# Mutations in a nanobody designed against a bacterial hydrogenase iron-sulfur subunit

The target was a bacterial hydrogenase iron-sulfur subunit, possibly a single domain of it: MSEFEPKIILFYCQFCPDKGINSACSADFRMPSNIKRIRIPCAGSVDILHLMHALEAGADGAFVLACMEGDCHNETGNVKAQKRVDYVKKLLEDLGLEPDRVGIYYLNSSQGPGLKNIAKEILDKIKELGPSPLAVSEAA

The starting nanobody, numbered sequentially along its chain, was: QLQLVESGGGLVQAGGSMRLSCAASGSSSDFYRGWHRQAPGKQRELVAAILYDFTRYDDSVKGRFTISRDNTKNTVYLQMNSLKVEDTAVYYCARPDLGHPGEFYWGQGTQVTVSS

In silico complex, binder last:
């Protein structure tokens, strides 16, 4: 009962990353159960509140999976998402919390195998950071 | 339209106490509030911040200042004890501007003057 089980929320764009996820599943890759995926119309639909509420609700990390820069179906969506992630990092830093509990990753529709590497990187990062102080209030 | 209304500043003698209030109107999201201060000729600096139930203080005020929140009133407080002349500044309340990441909504500020 002492094992840390990361709880991770991954917001992903319905265009390039969605196709990449589907391609990875066809190649016999399965997203770890620790990562709960939330499909969104565009990375620009992810608000600061979405990231913060994920952390408050118990996630140890909250991440965005967006189209590759230049491949965005919404011209400014990736730029908006990056700025929002950066701002949440700054707010976490203001509180002395680990900024890498939030992040953004890029994947195009042909990079399904790259998803395995992204998932591993996310899990490894959160395992290294440990349980989120925002998430642990329910313990004894 | 979001507005931040600060109150509670004034003149106090060194060693005294003062409580600042920052009430927010408009948006229902109240996940983060920061207290900043700007002394004459200095840059605005973060003094204390609260994120949900998590708090942090600048080293210069640890043990003397306490930030707290009343979610039912969308109000954040800064209890300042053992005040020093060096605490003299305009104190500003801030919360994130969700429409313009990287920016804060700022209150008008309240003067705190600590005399010896």
């Amino acid at each position: 009962m002492s094992e840390f089980e990361p709880k991770i929320i991954l917001f992903y764009c319905q265009f390039c990353p969605d196709k990449g996820i589907n391609s990875a599943c066809s190649a016999d890759f399965r997203m770890p159960s620790n990562i709960k995926r939330i499909r969104i119309p565009c990375a620009g639909s992810v608000d600061i509140l979405h990231l913060m509420h994920a952390l408050e609700a118990g996630a140890d990390g909250a991440f965005v999976l967006a189209c590759m820069e230049g491949d965005c179906h919404n011209e400014t969506g990736n730029v908006k998402a990056q700025k929002r992630v950066d701002y949440v990092k700054k707010l976490l830093e203001d509180l002395g919390l680990e900024p890498d509990r939030v992040g953004i990753y890029y994947l195009n529709s042909s990079q399904g195998p790259g998803l395995k590497n992204i998932a591993k990187e996310i899990l490894d990062k959160i395992k290294e950071l440990g349980p989120s102080p925002l998430a642990v209030s329910e313990a004894a | 339209q979001l507005q931040l209304v600060e109150s509670g500043g004034g003149l106090v003698q060194a060693g005294g106490s003062m409580r600042l209030s920052c009430a927010a109107s408009g948006s229902s999201s109240d996940f983060y509030r920061g207290w900043h201060r700007q002394a004459p000729g200095k840059q605005r600096e973060l003094v204390a911040a609260i994120l949900y139930d998590f708090t942090r203080y600048d080293d210069s005020v640890k043990g003397r200042f306490t930030i707290s929140r009343d979610n039912t009133k969308n109000t954040v407080y800064l209890q300042m004890n053992s005040l020093k002349v060096e605490d003299t500044a305009v104190y500003y309340c801030a919360r994130p501007d969700l429409g313009h990441p990287g920016e804060f909504y700022w209150g008008q500020g309240t003067q705190v003057t600590v005399s010896s």

All structures and binding effects described here came from computed models of the complex, and none was measured.

1. Predicted binding with proline in place of Phe31 fell far below that of the parent sequence, the best design so far. This CDR1 phenylalanine had rested against target Ile48, Leu49, Met52 and Leu91, and the candidate could not be placed reliably on the target. Proline probably left that hydrophobic patch uncovered and may also have distorted the loop.

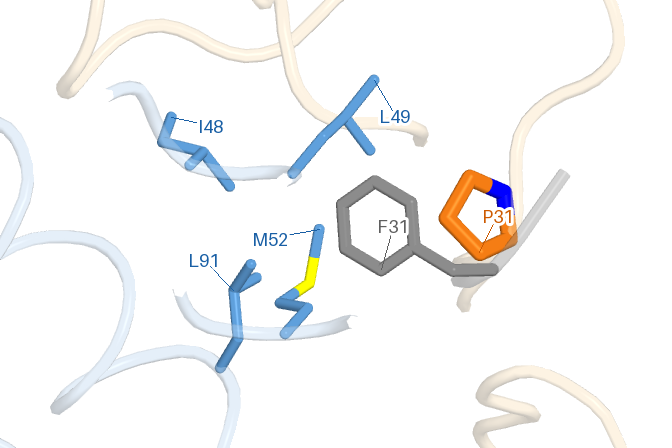
Proline (orange) in place of binder Phe31 (gray), with target Ile48, Leu49, Met52 and Leu91 (blue). Here and below, any dashes link polar atoms that lie close in one sampled model; the text goes by what most predictions agree on, which may be fewer bonds.

2. Glutamate in place of Phe31 was predicted to weaken binding greatly. Again, no dependable model of the complex emerged. Glutamate lacks proline's backbone constraint, so the likely common cause was loss of the aromatic ring, compounded here by a charge facing nonpolar target side chains.

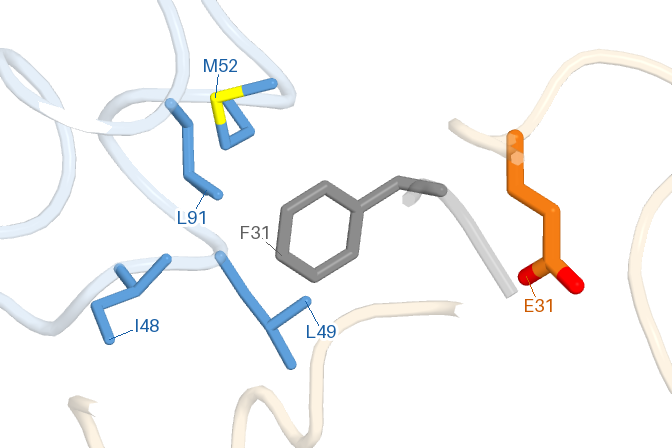
Glutamate in place of binder Phe31, with target Ile48, Leu49, Met52 and Leu91.

3. Tyrosine in place of Phe54 tightened the modelled hold on the target, and this candidate became the parent sequence. Both CDR2 rings lay against target Leu95, Leu97, Pro133 and Leu134, so the contacts did not explain the gain. The hydroxyl may have suited a partly exposed edge of the patch.

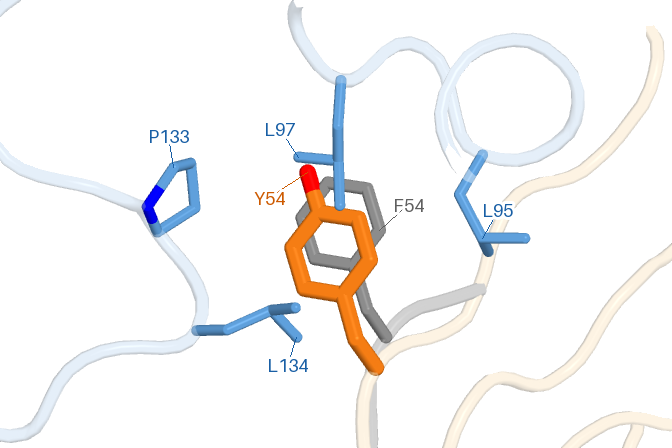
Tyrosine in place of binder Phe54, with target Leu95, Leu97, Pro133 and Leu134.

4. Aspartate in place of Ser29, with phenylalanine in place of Tyr52, gave a better predicted binder, and both were carried forward. In CDR1, Asp29 kept the contact with target Leu49 and added a hydrogen bond to target His53. In CDR2, Phe52 still met target Met52 and Glu56 but gave up tyrosine's hydrogen bond to the Met52 backbone. This candidate alone could not separate the two effects.

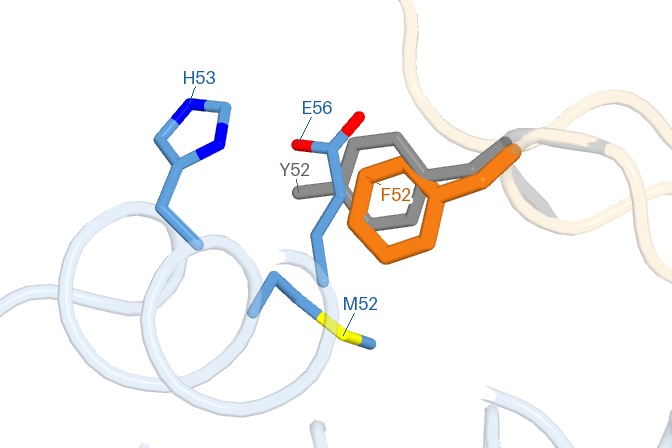
Phenylalanine in place of binder Tyr52, with target Met52, His53 and Glu56.

5. Valine in place of Tyr54 and lysine in place of Pro101 were evaluated together, and the prediction was unfavorable. Valine reached target Leu95 and Leu134 but no longer Leu97 or Pro133. The CDR3 proline had touched target Ile48, Lys83 and Tyr87, whereas lysine found no stable partner, perhaps repelled by Lys83. Binder Phe31 also lost target Leu91. Either mutation could have been responsible.

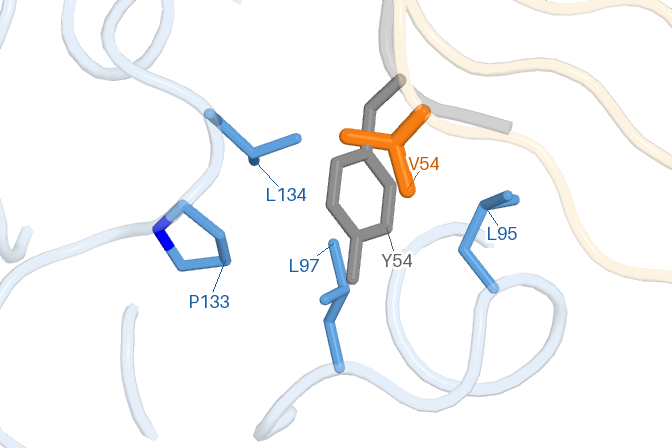
Valine in place of binder Tyr54, with target Leu95, Leu97, Pro133 and Leu134.

6. With aspartate in place of Phe31 and isoleucine in place of Leu51, the modelled binder greatly underperformed the parent sequence. Its position on the target became uncertain. Previously, Phe31 had covered target Leu49, Met52 and Leu91, and CDR2 Leu51 had met target Met52, Leu95 and Leu134. The acidic residue was a plausible cause, given candidate 2, but isoleucine's share remained unknown.

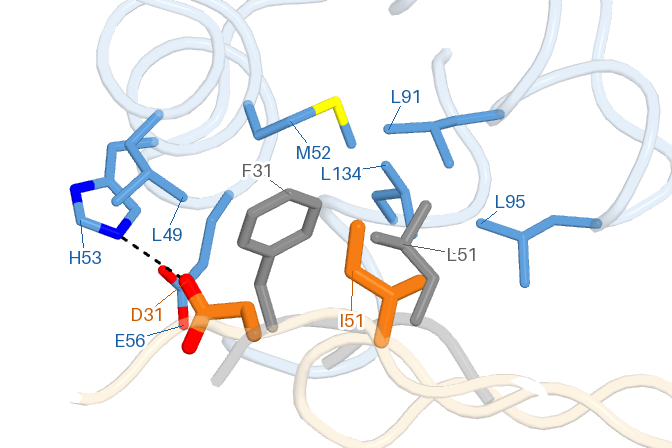
Aspartate and isoleucine in place of binder Phe31 and Leu51, with nearby target residues including Leu49, Met52, Leu91 and Leu95.

7. Predicted binding with proline in place of Arg56 trailed that of the parent sequence. This CDR2 position kept target Leu95 but lost Gly96. Binder Tyr32 also lost its contacts with target Leu91 and Asp94, including the hydrogen bond to Asp94, suggesting that proline's rigid backbone disturbed the surrounding interface.

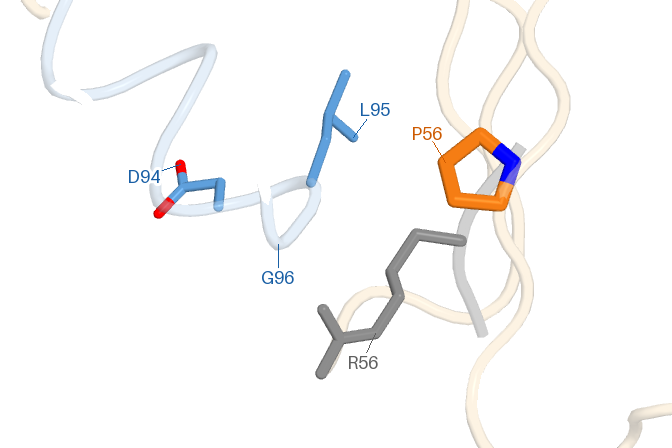
Proline in place of binder Arg56, with target Asp94, Leu95 and Gly96.

8. Alanine in place of Gly102 was predicted to weaken binding sharply. Either residue only grazed target Tyr87, although neighboring binder Pro101 lost target Lys83. So small a contact change hardly explained the drop. Glycine may have allowed a CDR3 backbone shape that alanine could not easily adopt.

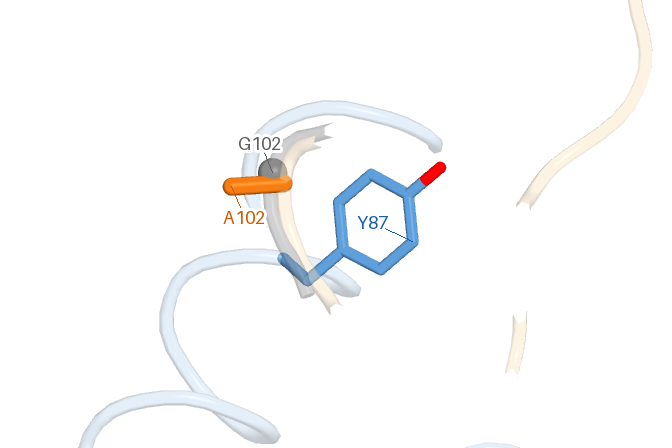
Alanine in place of binder Gly102, with target Tyr87.

9. Glycine in place of Arg56 left the computed hold tighter and joined the parent sequence. Arginine had lain against target Leu95 and Gly96, while glycine merely brushed Leu95. Elsewhere, binder Phe52 gained target Leu55, and binder Phe31 lost target Leu91. The arginine thus seemed dispensable, and glycine may have let CDR2 settle in a way that proline could not.

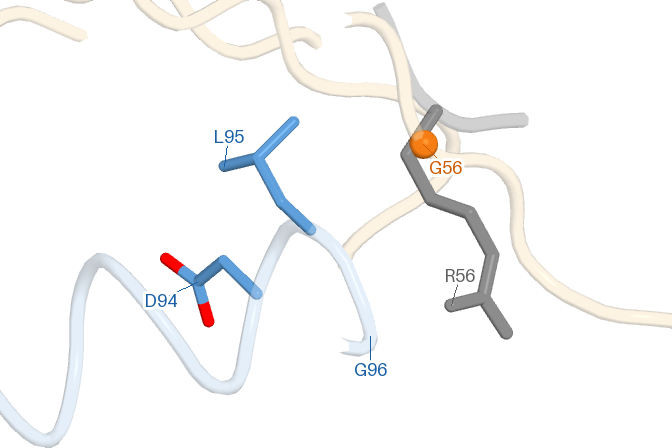
Glycine in place of binder Arg56, with target Asp94, Leu95 and Gly96.

10. Lysine in place of Phe52, with methionine in place of Pro96, gave a far worse predicted binder. No trustworthy bound arrangement was found. Phe52 had spanned target Met52, Leu55, Glu56, Leu134 and Val136, and CDR3 Pro96 had sat against target Tyr87 and Leu91. A charge on a mostly nonpolar surface, a loosened loop, or both could have accounted for this.

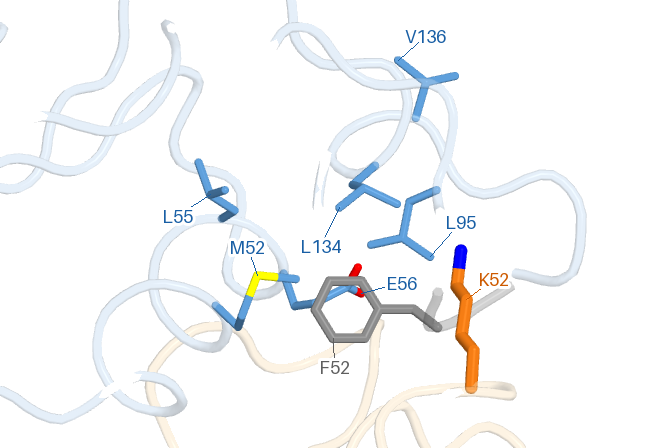
Lysine in place of binder Phe52, with target Met52, Leu55, Glu56, Leu95, Leu134 and Val136.

11. For glycine in place of Phe52 with histidine in place of Tyr54, the prediction was strongly unfavorable. Phenylalanine's broad footprint shrank to a faint touch on target Glu56. Histidine kept target Leu95, Leu97 and Leu134 and hydrogen-bonded to the Leu95 backbone, but lost Pro133, while binder Ala49 gained target Asp94. The combined loss of hydrophobic coverage probably outweighed the new contacts.

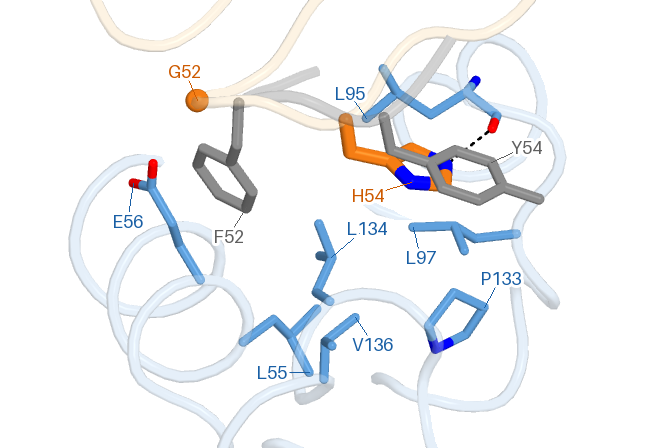
Glycine and histidine in place of binder Phe52 and Tyr54, with nearby target residues including Glu56, Leu95, Pro133 and Leu134.

12. With serine in place of Asp29, the modelled binder performed like the parent sequence, which kept its aspartate. Both residues touched target Leu49, and the hydrogen bond to target His53 was already absent from the parent. This hinted that binder Phe52 had supplied the gain in candidate 4, although the background had since changed.

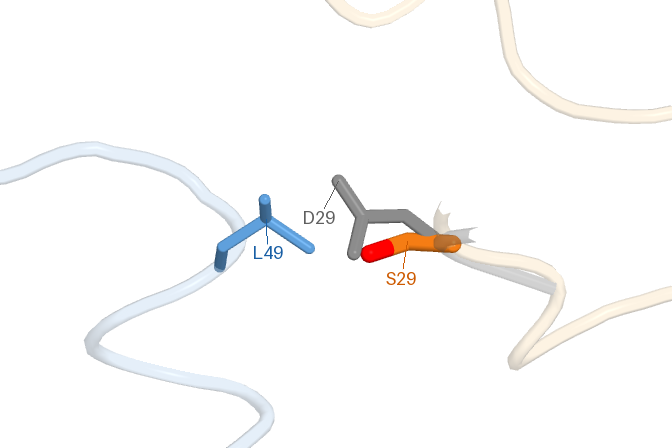
Serine in place of binder Asp29, with target Leu49.

13. Predicted binding with valine in place of Ala49 lagged far behind that of the parent sequence. This CDR2 residue kept target Leu95 and added Asp94, and binder Phe31 regained target Leu91. However, binder Tyr32 lost target Leu95, and binder Phe52 lost target Leu55 and Leu134. The branched side chain probably acted as a wedge in a tight space.

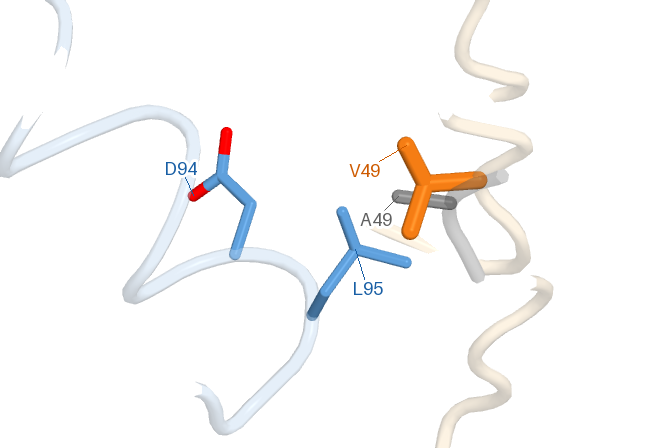
Valine in place of binder Ala49, with target Asp94 and Leu95.

14. Tryptophan in place of Tyr54 was predicted to weaken binding. It retained tyrosine's partners and added a hydrogen bond to the backbone of target Leu95. Binder Phe31 regained target Leu91, but binder Phe52 lost target Leu55. The larger ring may have displaced its neighbor, at a cost that the hydrogen bond did not repay.

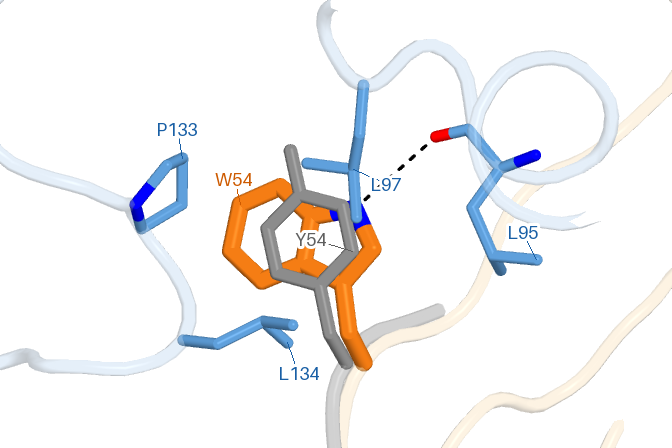
Tryptophan in place of binder Tyr54, with target Leu95, Leu97, Pro133 and Leu134.

15. Leucine in place of Phe31, with tryptophan in place of Phe104, loosened the modelled hold. Leucine kept target Leu49 and Met52 and added His53, while the CDR3 tryptophan kept target Leu91 and added Tyr87. Binder Tyr32, however, lost target Leu95. The added contacts apparently did not amount to a better fit, and neither mutation could be blamed alone.

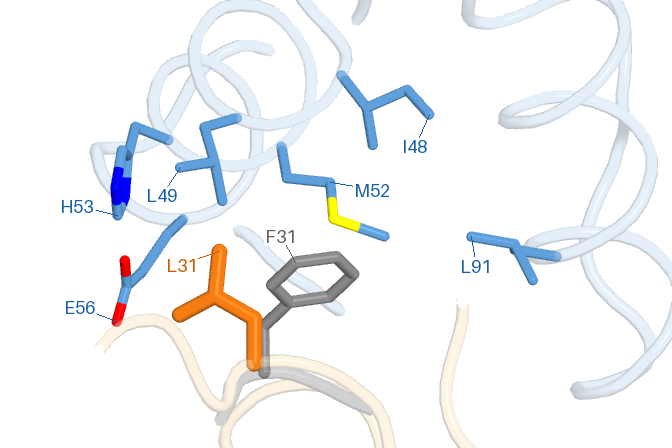
Leucine in place of binder Phe31, with target Ile48, Leu49, Met52, His53, Glu56 and Leu91.

16. Phenylalanine in place of Leu51 gave a worse predicted binder. The ring kept target Met52, Leu95 and Leu134 and reached Glu56, and binder Phe52 gained target His53. Yet binder Asp29 lost target Leu49, and binder Tyr32 lost both its packing and its hydrogen bond with target Asp94. The extra bulk probably shifted CDR1 against the target.

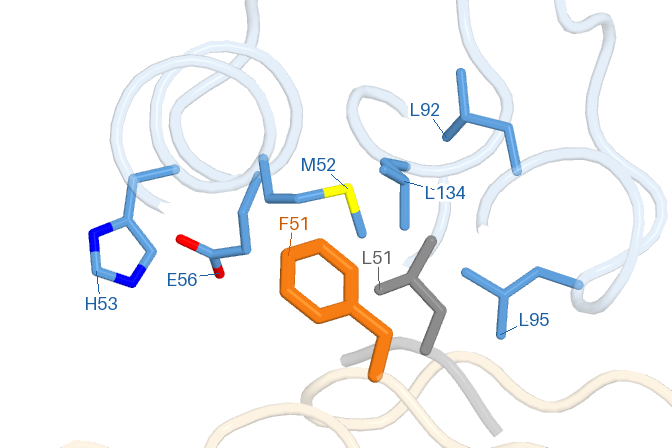
Phenylalanine in place of binder Leu51, with target Met52, His53, Glu56, Leu92, Leu95 and Leu134.

17. Tryptophan in place of Leu51 drew a strongly unfavorable prediction. It kept target Met52 and Leu95 and added Leu55, Glu56 and Leu97, but lost Leu134. Binder Asp29, Ala49 and Phe52 lost target Leu49, Leu95 and Met52, respectively. The penalty grew from phenylalanine to tryptophan, consistent with overfilling a leucine-sized space.

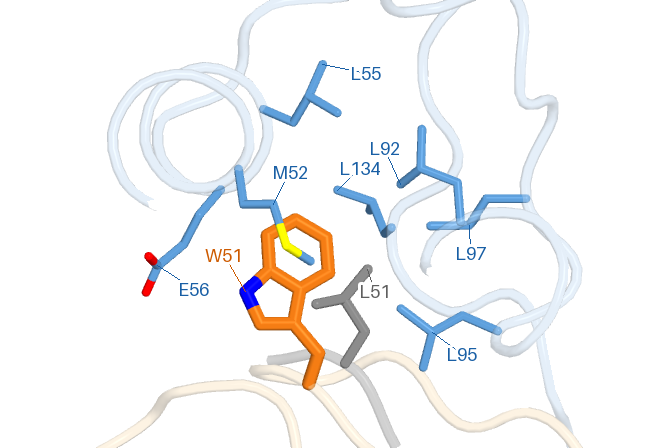
Tryptophan in place of binder Leu51, with target Met52, Leu55, Glu56, Leu92, Leu95, Leu97 and Leu134.

The best design was candidate 9, predicted to bind far better than the start. It carried aspartate in place of Ser29, phenylalanine in place of Tyr52, tyrosine in place of Phe54 and glycine in place of Arg56.

Its sequence was: QLQLVESGGGLVQAGGSMRLSCAASGSSDDFYRGWHRQAPGKQRELVAAILFDYTGYDDSVKGRFTISRDNTKNTVYLQMNSLKVEDTAVYYCARPDLGHPGEFYWGQGTQVTVSS

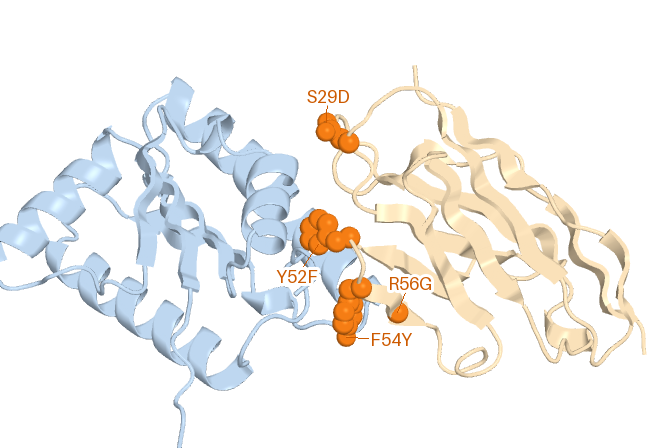
The final complex, with the target pale blue, the binder pale orange and side chains that differ from the start as orange spheres.

Overall, the predictions favored a binder that covered the target's hydrophobic helical surface and adjoining loops with closely fitted side chains. Phenylalanine suited binder position 31, over target Leu49 and Met52, and position 52, over target Met52, Leu55, Leu134 and Val136. Leucine suited binder position 51 and tyrosine position 54, both against target Leu95 and Leu134. In CDR3, Pro96, Leu98, Pro101 and Phe104 covered the area around target Ile48, Tyr87 and Leu91. Hydrogen bonds linked binder Tyr32 to target Asp94 and the backbone of binder Glu103 to target Tyr87.

The predictions also favored keeping some binder positions small, with alanine at 49 and glycine at 56 and 102, while 29 accepted serine or aspartate. They argued against an acidic residue at 31, proline at 31 or 56, valine at 49, aromatic rings at 51 and tryptophan at 54. Removing the aromatic ring at 52 or 54, or replacing Pro96 or Pro101, also looked best avoided, although that evidence came only from paired mutations.